The binder covers a mixed surface on a bacterial Pleckstrin homology domain-containing protein from Streptococcus acidominimus: a helix, several strands bearing charged side chains, and loops with exposed hydrophobic groups. Every structure and binding effect described here comes from computation, not experiment.

Target: MGLLSDFIKNIGQAEKKKIEEHLNELLLPTEQMTATFDFTSDIMIFTDRRLIWVDKQRIGNNRIYYKSFPYRSISHFEIEIYGVGKFKFWTLASTEPVISMTILDVKTAFAFQRAFAEVVSN

Starting minibinder, 83 residues: DDPPERSAEDDIKPGEARSLARMFRARARRGRFTPEERLAVEILLREAEAQYRRKLRRGELSPADARVLRRFIRTARRLLAAQ

Predicted structure:
């Protein structure tokens, strides 16, 4: 699809299925996913409740590691786009970025920053 | 030494470096990089090289991190040369 190129996609079908199974257990019964971004070493999932960050490096047979950020907990974000994207955001409780990551594709960087801005701007 | 250094917050993390190397290899097996893809690889290679030199100079580079970063640099160089 147009948001992600083959260059950015690195999840195999088995990995993808495992992540989907974990997502079914992570989401609240009435919670709806509104956007998903698949990055180099992590996945960002936007829902109607919160931002879920998944660490691909920690996915295993019986292991998933994720962080859950209610949108109101997020204080601000930064993104620099110059052929790649460098993204980071903070929570109200932190003085250091809680997540820092590289976005390989400029179009994805712009799409991601817009999605992020929509959920943290009221 | 005169150009502004990127902050440590922008450093390529070891997990990122491993994932990027894997992604670049997998993508290169399917064909040549587009100009945009080539630019991204070139940018990240240059940043990784600068990061490696900076951390080496400052004594901030563990042997494990050095190995991961050096492997990424070697991989990116090889793939770009093959384009």
């Amino acid at each position: 699809m147009g948001l992600l190129s083959d260059f950015i996609k690195n999840i195999g079908q088995a990995e993808k299925k495992k992540i989907e199974e974990h997502l079914n257990e992570l989401l609240l019964p009435t919670e709806q996913m509104t956007a998903t971004f698949d990055f180099t070493s992590d996945i960002m999932i936007f829902t109607d409740r919160r931002l879920i960050w998944v660490d691909k490096q920690r996915i295993g047979n019986n292991r998933i590691y994720y962080k859950s950020f209610p949108y109101r907990s997020i204080s601000h974000f930064e993104i620099e786009i110059y052929g790649v994207g460098k993204f980071k955001f903070w929570t109200l409780a932190s003085t250091e970025p809680v997540i820092s990551m590289t976005i390989l594709d400029v179009k994805t960087a712009f799409a991601f920053q817009r999605a992020f801005a929509e959920v943290v701007s009221n | 030494d005169d150009p502004p250094e990127r902050s440590a917050e922008d450093d390529i993390k070891p997990g990122e470096a491993r994932s990027l190397a894997r992604m670049f290899r997998a993508r290169a097996r399917r064909g040549r990089f587009t100009p945009e893809e080539r630019l991204a690889v070139e940018i990240l290679l240059r940043e990784a090289e600068a990061q490696y030199r900076r951390k080496l100079r400052r004594g901030e580079l563990s042997p494990a991190d050095a190995r991961v970063l050096r492997r990424f640099i070697r991989t990116a160089r090889r793939l770009l040369a093959a384009q």

Q: Binder Ser19, in helix 1, hydrogen-bonds to target Gln57. Does predicted binding go down after changing Ser19 to Gly?

A: No, it stays about level, and the starting design remains the running best. Gly19 only grazes target Thr40, while binder Arg18 takes up a hydrogen bond to Gln57, perhaps compensating.

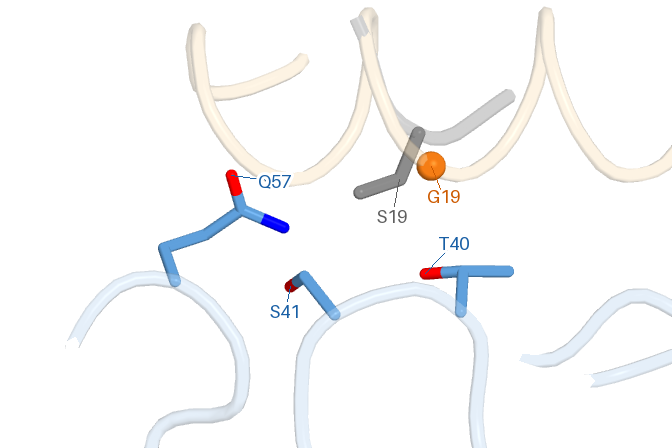
Ser19 to Gly near target Thr40, Ser41 and Gln57, with the old residue gray, the new orange and the target's residues blue. Only one of the repeated predictions is pictured each time, with dashes for its possible hydrogen bonds; the text counts only contacts that most of the models share.

Q: Binder Ile12, in a loop, just brushes target Lys86. Imagine a mutant differing only by Ile12 to Asn. How would its predicted affinity compare?

A: Far lower. No reliable bound arrangement emerges, so contacts cannot explain the loss.

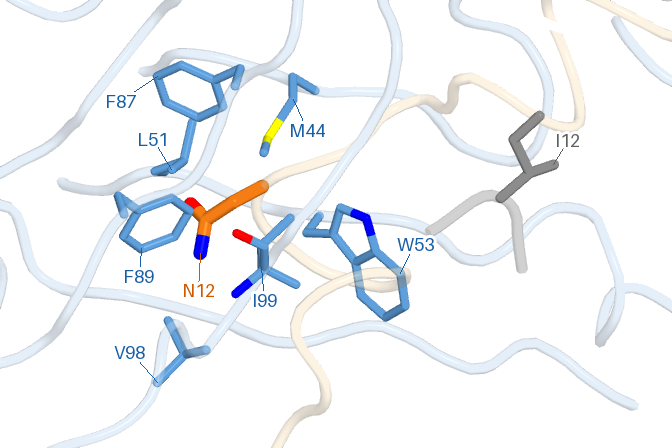
Ile12 to Asn, overlaid on the earlier design's pose, with target residues including Trp53, Phe87 and Ile99.

Q: Should Ser19 to Lys, which replaces the binder's hydrogen-bond partner for target Gln57, be considered a downgrade?

A: Yes, a predicted downgrade. Lys19 lies against target Thr40. Although helix 2 gains contacts, binder Arg6 stops packing against target Tyr82 and binder Glu16 loses its bond to the target's Thr102 backbone. The long side chain may unsettle the fit.

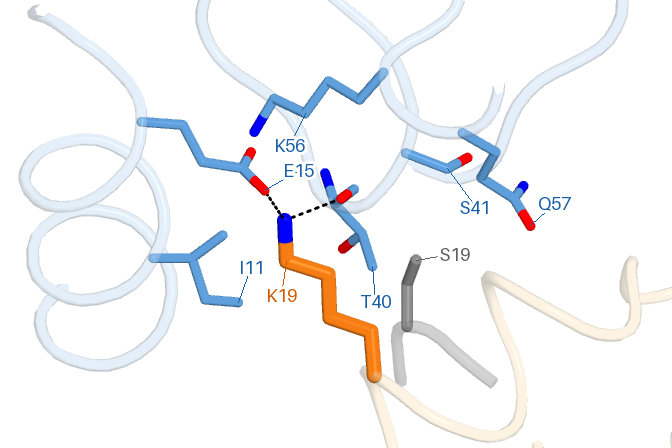
Ser19 to Lys, with target Thr40, Ser41, Lys56 and Gln57.

Q: Binder Gly15 skims target Ser41 and Gln57, binder Ser19 bonds to Gln57, and binder Leu44, in helix 2, rests on target Val84 and Thr102. Would a mutant with Gly15 to Asn, Ser19 to Ala and Leu44 to Phe be preferred?

A: No, the running best is predicted to bind far better. The mutant cannot be placed with confidence, and no single substitution can be blamed.

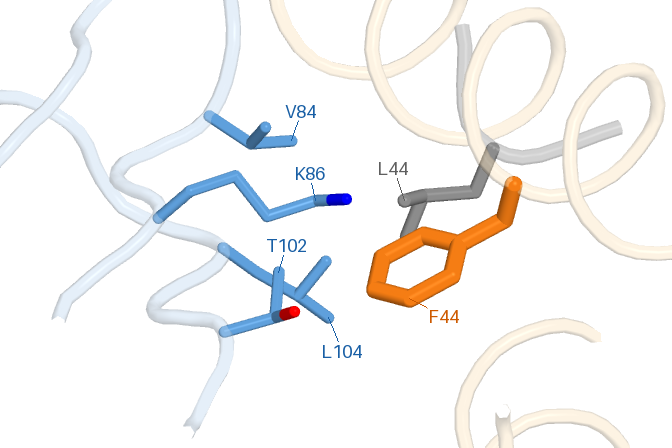
Leu44 to Phe, with target Val84, Lys86, Thr102 and Leu104.

Q: The binder's loop residue Glu9 pairs with target Lys88 and touches Pro97, near acidic Glu96. Its Leu20 meets target Thr40 and Leu104, and its Glu47 engages target Tyr82 and Lys86. Claim: Glu9 to Ser, Leu20 to Phe and Glu47 to Asp make a better binder. Agree or disagree?

A: Agree, it is predicted to bind better and becomes the running best. Ser9 hydrogen-bonds to target Lys88 and, through backbone, Ser100. Phe20 additionally reaches target Thr102, and Asp47 keeps the Lys86 salt bridge while releasing Tyr82. Less charge repulsion and fuller packing may both help, but their shares cannot be separated.

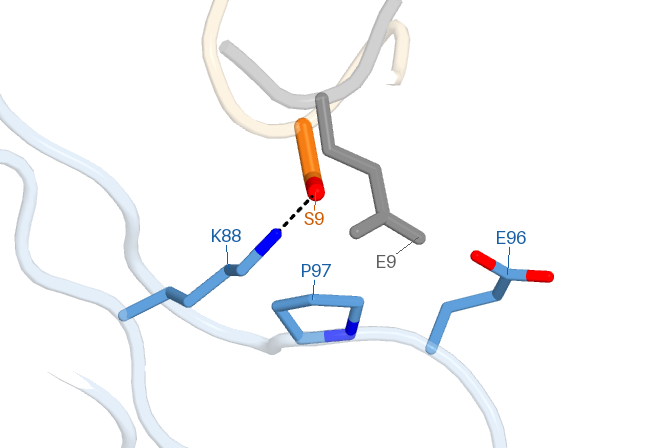
Glu9 to Ser, with target Lys88, Glu96 and Pro97.

Q: Binder Lys13 bonds to target Asp42 and the Ser100 backbone, binder Phe20 covers target Thr40, Thr102 and Leu104, and binder Leu44 meets target Val84. What would you expect from Lys13 to Arg, Phe20 to Trp and Leu44 to Tyr?

A: Expect much weaker binding. Arg13 pairs with target Asp42 and Asp55 but leaves Ser100, Trp20 keeps the same partners, and Tyr44 moves to Thr102. Binder Arg6 and Asp10 lose bonds to target Glu80 and Lys86, respectively, suggesting that the added bulk displaces the binder's loop.

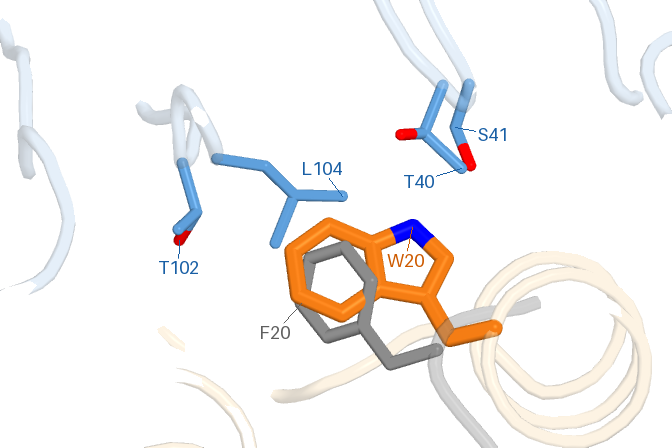
Phe20 to Trp, with target Thr40, Ser41, Thr102 and Leu104.

Q: Binder Ser7, in the loop, hardly reaches target Lys88, while binder Ile43, in helix 2, leans on target Tyr82. Is Ser7 to Asp with Ile43 to Thr a downgrade?

A: No, a predicted upgrade, and both are carried forward. Asp7 forms a salt bridge with Lys88, Thr43 makes only faint contact, and binder Pro4 settles against target Glu80 and Tyr82. The new charge pair plausibly helps anchor the loop, though neither substitution is tested alone.

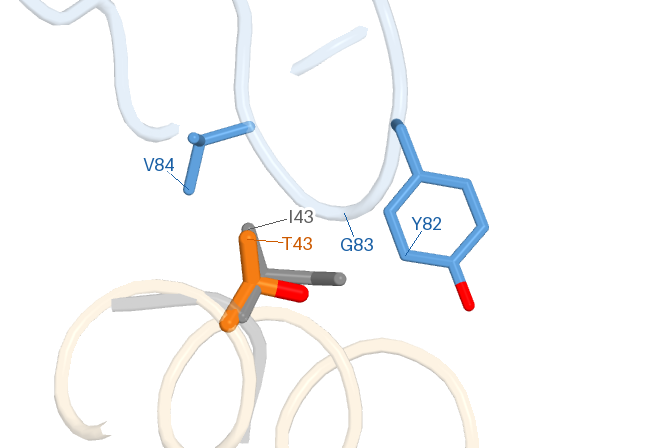
Ile43 to Thr, with target Tyr82, Gly83 and Val84.

Q: In helix 2, binder Leu44 contacts target Val84 and binder Asp47 pairs with target Lys86. Does predicted binding fall with Leu44 to Ile and Asp47 to Asn?

A: Yes, sharply. Ile44 touches target Val84 and Leu104, but neutral Asn47 cannot keep the salt bridge, and binder Pro4 loses its packing. The missing charge is a likely contributor, although the branched isoleucine may also cost something.

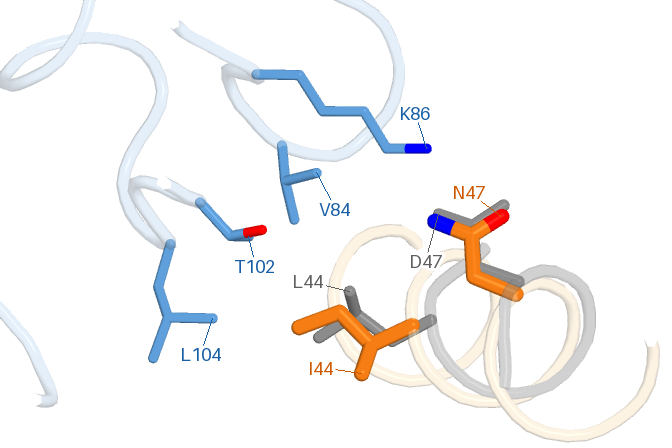
Leu44 to Ile and Asp47 to Asn, with target Val84, Lys86, Thr102 and Leu104.

Q: Binder Ser19 now sits against target Thr40. If Ser19 to Gly is the only change to this running best, how does affinity compare?

A: Predicted affinity is higher, and Gly19 is kept. It scarcely meets Thr40 and adds no contacts, so the reason is unclear. Removing the side chain may ease the helix's fit in this background. The same substitution is neutral in the starting design, so context matters.

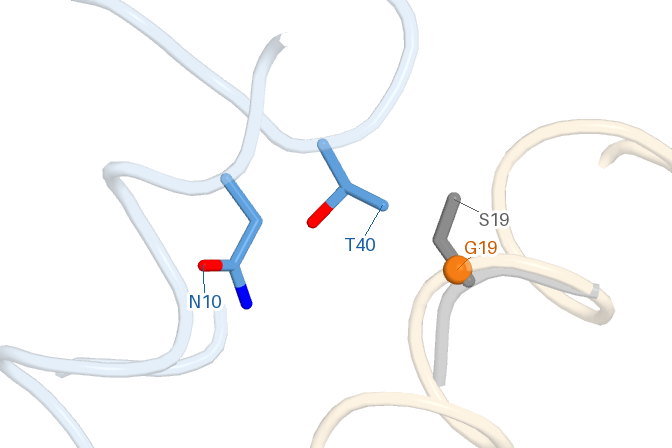
Ser19 to Gly, with target Asn10 and Thr40.

Q: Binder Pro3 grazes target Tyr82, binder Asp10 bonds to target Lys86 and Lys88, and binder Leu39 lies over target Tyr82 and Gly83. Should Pro3 to Lys, Asp10 to Ala and Leu39 to Met together count as a downgrade?

A: Yes, a computed downgrade. Met39 keeps the same partners, but Lys3 finds none and binder Pro4 loses its packing. Ala10 retains the backbone hydrogen bond to Lys86 without the Lys88 salt bridge. A looser loop is the likely cost.

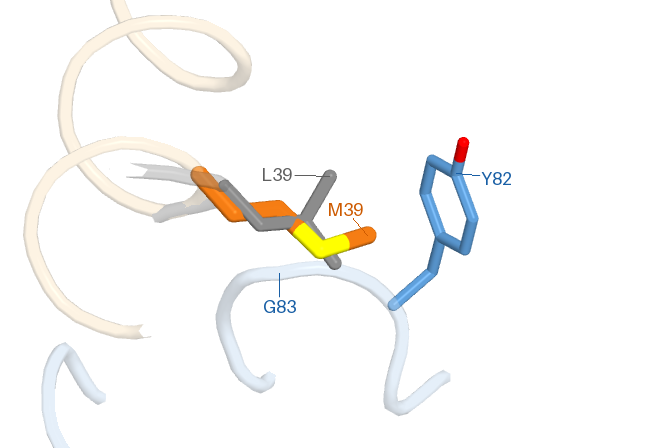
Leu39 to Met, with target Tyr82 and Gly83.

Q: Binder Arg6 pairs with target Glu80 and lies against Lys86. Binder Glu16 bonds to the target's Thr102 backbone near Asp42, while binder Phe33, in a loop, has no lasting contact. Would Arg6 to Met, Glu16 to Arg and Phe33 to Tyr be preferred?

A: No, the running best is modelled to bind far better. Arg16 gains salt bridges to target Asp42 and Asp55, but Met6 and Tyr33 hold nothing steadily. The binder shifts, and its Pro4 and Asp10 lose contacts. Better local charge matching apparently cannot offset the loss of loop anchoring.

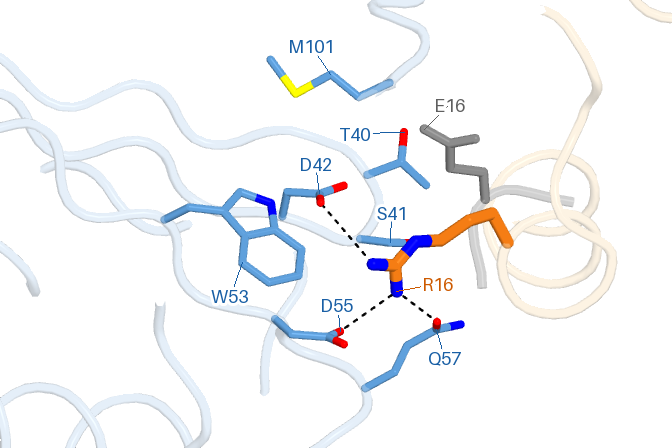
Glu16 to Arg, with target Ser41, Asp42, Asp55 and Gln57.

Q: In helix 2, binder Glu37 touches target Leu3 and binder Leu44 touches target Val84. Claim: Glu37 to Asp with Leu44 to Ile improves binding. Agree or disagree?

A: Disagree; predicted binding is worse. The shorter Asp37 loses Leu3, while Ile44 stays on Val84. Reduced reach, or isoleucine's poorer suitability for a helix, could be responsible.

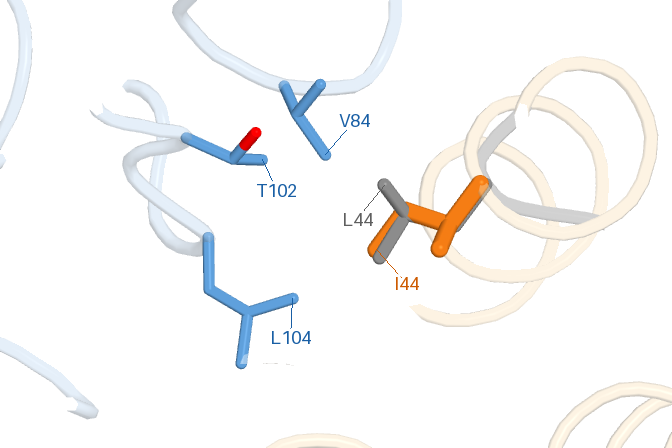
Leu44 to Ile, with target Val84, Thr102 and Leu104.

Q: Binder Glu16 bonds to the target's Thr102 backbone, binder Phe20 covers target Thr40, Thr102 and Leu104, and binder Glu36 has no stable partner. What would you expect from Glu16 to Gln, Phe20 to Glu and Glu36 to Arg?

A: Expect far weaker binding. Gln16 hydrogen-bonds to target Ser41, Gln57 and Thr102, Arg36 stays unengaged, and binder Asp7 loses its salt bridge to target Lys88. Glu20 puts a charge against hydrophobic Leu104, probably a poor exchange for an aromatic ring.

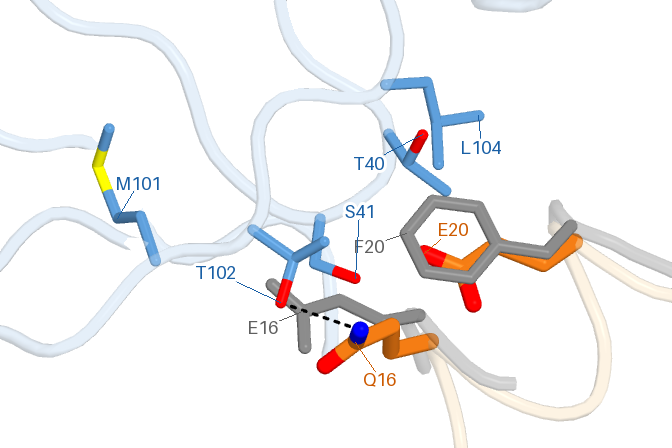
Glu16 to Gln and Phe20 to Glu, with target Thr40, Ser41, Thr102 and Leu104.

Q: Binder Pro4 rests on target Glu80 and Tyr82, binder Thr43 skims the target's Tyr82 loop, and binder Leu44 meets target Val84. Does predicted binding drop after Pro4 to Glu, Thr43 to Asn and Leu44 to Trp?

A: Yes, steeply, and no trustworthy complex is found. Repulsion from Glu80 and crowding by tryptophan are possible causes, but there are no contacts to check them against.

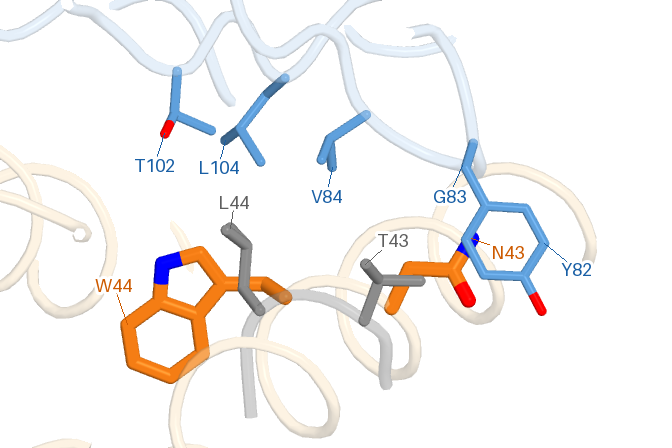
Thr43 to Asn and Leu44 to Trp, with target Tyr82, Gly83, Val84 and Leu104.

Q: Binder Arg6 forms a salt bridge with target Glu80, and binder Phe24, in helix 1, nestles against target Phe7 and Leu104. Imagine Arg6 to Lys with Phe24 to Trp. How would affinity compare?

A: It is predicted to be lower. Lys6 holds no steady contact despite its charge, and Trp24 merely brushes Leu104. Side-chain shape seems to matter beyond chemical class, though the effects are not separated.

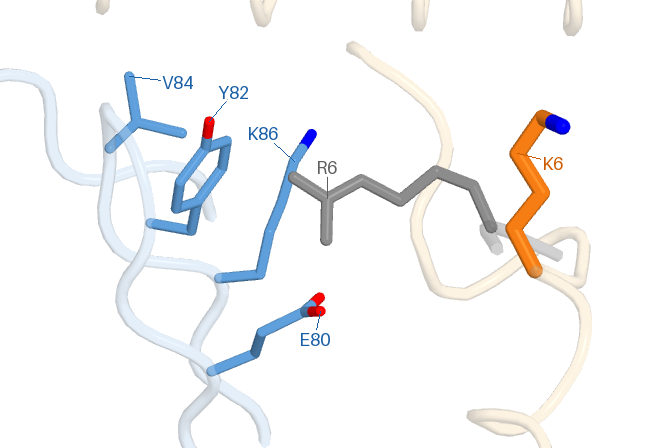
Arg6 to Lys, with target Glu80, Tyr82, Val84 and Lys86.

Q: Binder Arg22 grazes target Asn10, binder Phe24 contacts target Phe7 and Leu104, and binder Leu39 covers target Tyr82 and Gly83. Is the mutant with Arg22 to Met, Phe24 to Leu and Leu39 to Asn a downgrade?

A: Yes, by prediction. Met22 disengages, while Leu24 and Asn39 keep only light contact with Leu104 and Gly83, respectively. Helix 2 gains contacts elsewhere, but these apparently do not repay the lost hydrophobic packing.

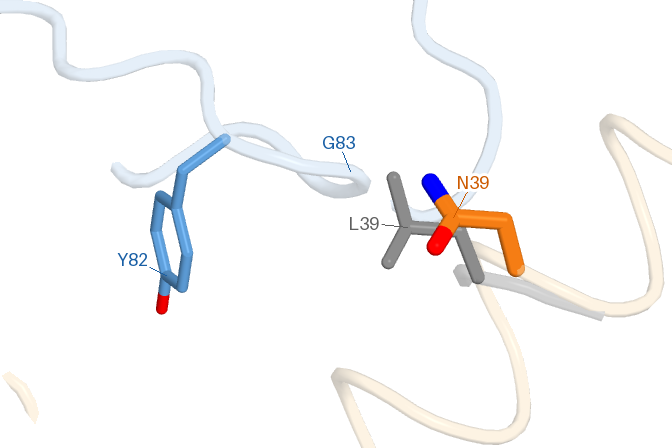
Leu39 to Asn, with target Tyr82 and Gly83.

The overall best carries Ser7 to Asp, Glu9 to Ser, Ser19 to Gly, Leu20 to Phe, Ile43 to Thr and Glu47 to Asp. It is predicted to bind far better than the starting design, with a confidently modelled interface.

Final design: DDPPERDASDDIKPGEARGFARMFRARARRGRFTPEERLAVETLLRDAEAQYRRKLRRGELSPADARVLRRFIRTARRLLAAQ

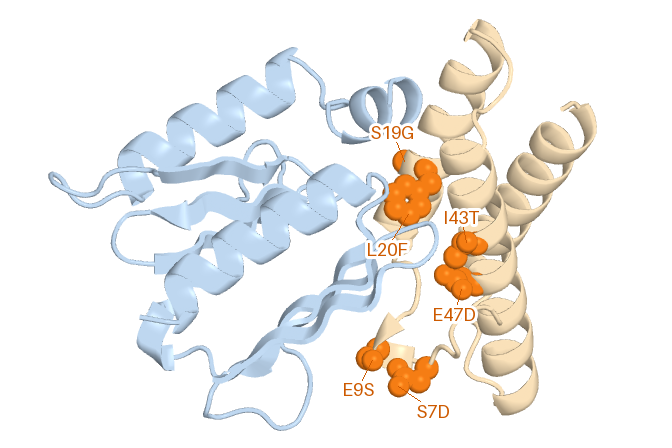
The final complex, with the target pale blue, the binder pale orange and the side chains that differ from the start as orange spheres.

The predictions favor a binder loop that complements the target's charged strands: Arg6 for target Glu80, Asp7 and Asp10 for target Lys88, and Lys13 for target Asp42. Small, neutral Ser9 and the packing of Pro4 complete this loop, and from helix 2 an acidic residue at binder position 47 meets target Lys86.

They also favor hydrophobic side chains of fitting size on the binder's helices: Phe20 over target Thr40, Thr102 and Leu104, Met23 and Phe24 against target Phe7 and Leu104, Leu39 on target Tyr82 and Gly83, and Leu44 on target Val84. Glycine is preferred at binder position 19 once the other retained substitutions are present.

In the binder, the predictions argue directly against Asn12 and Lys19. Less certainly, because the substitutions come in groups, they disfavor tryptophan at positions 20 or 24, a charge at 20, removal of the loop's salt bridges or the acid at 47, and every tested replacement of Leu44.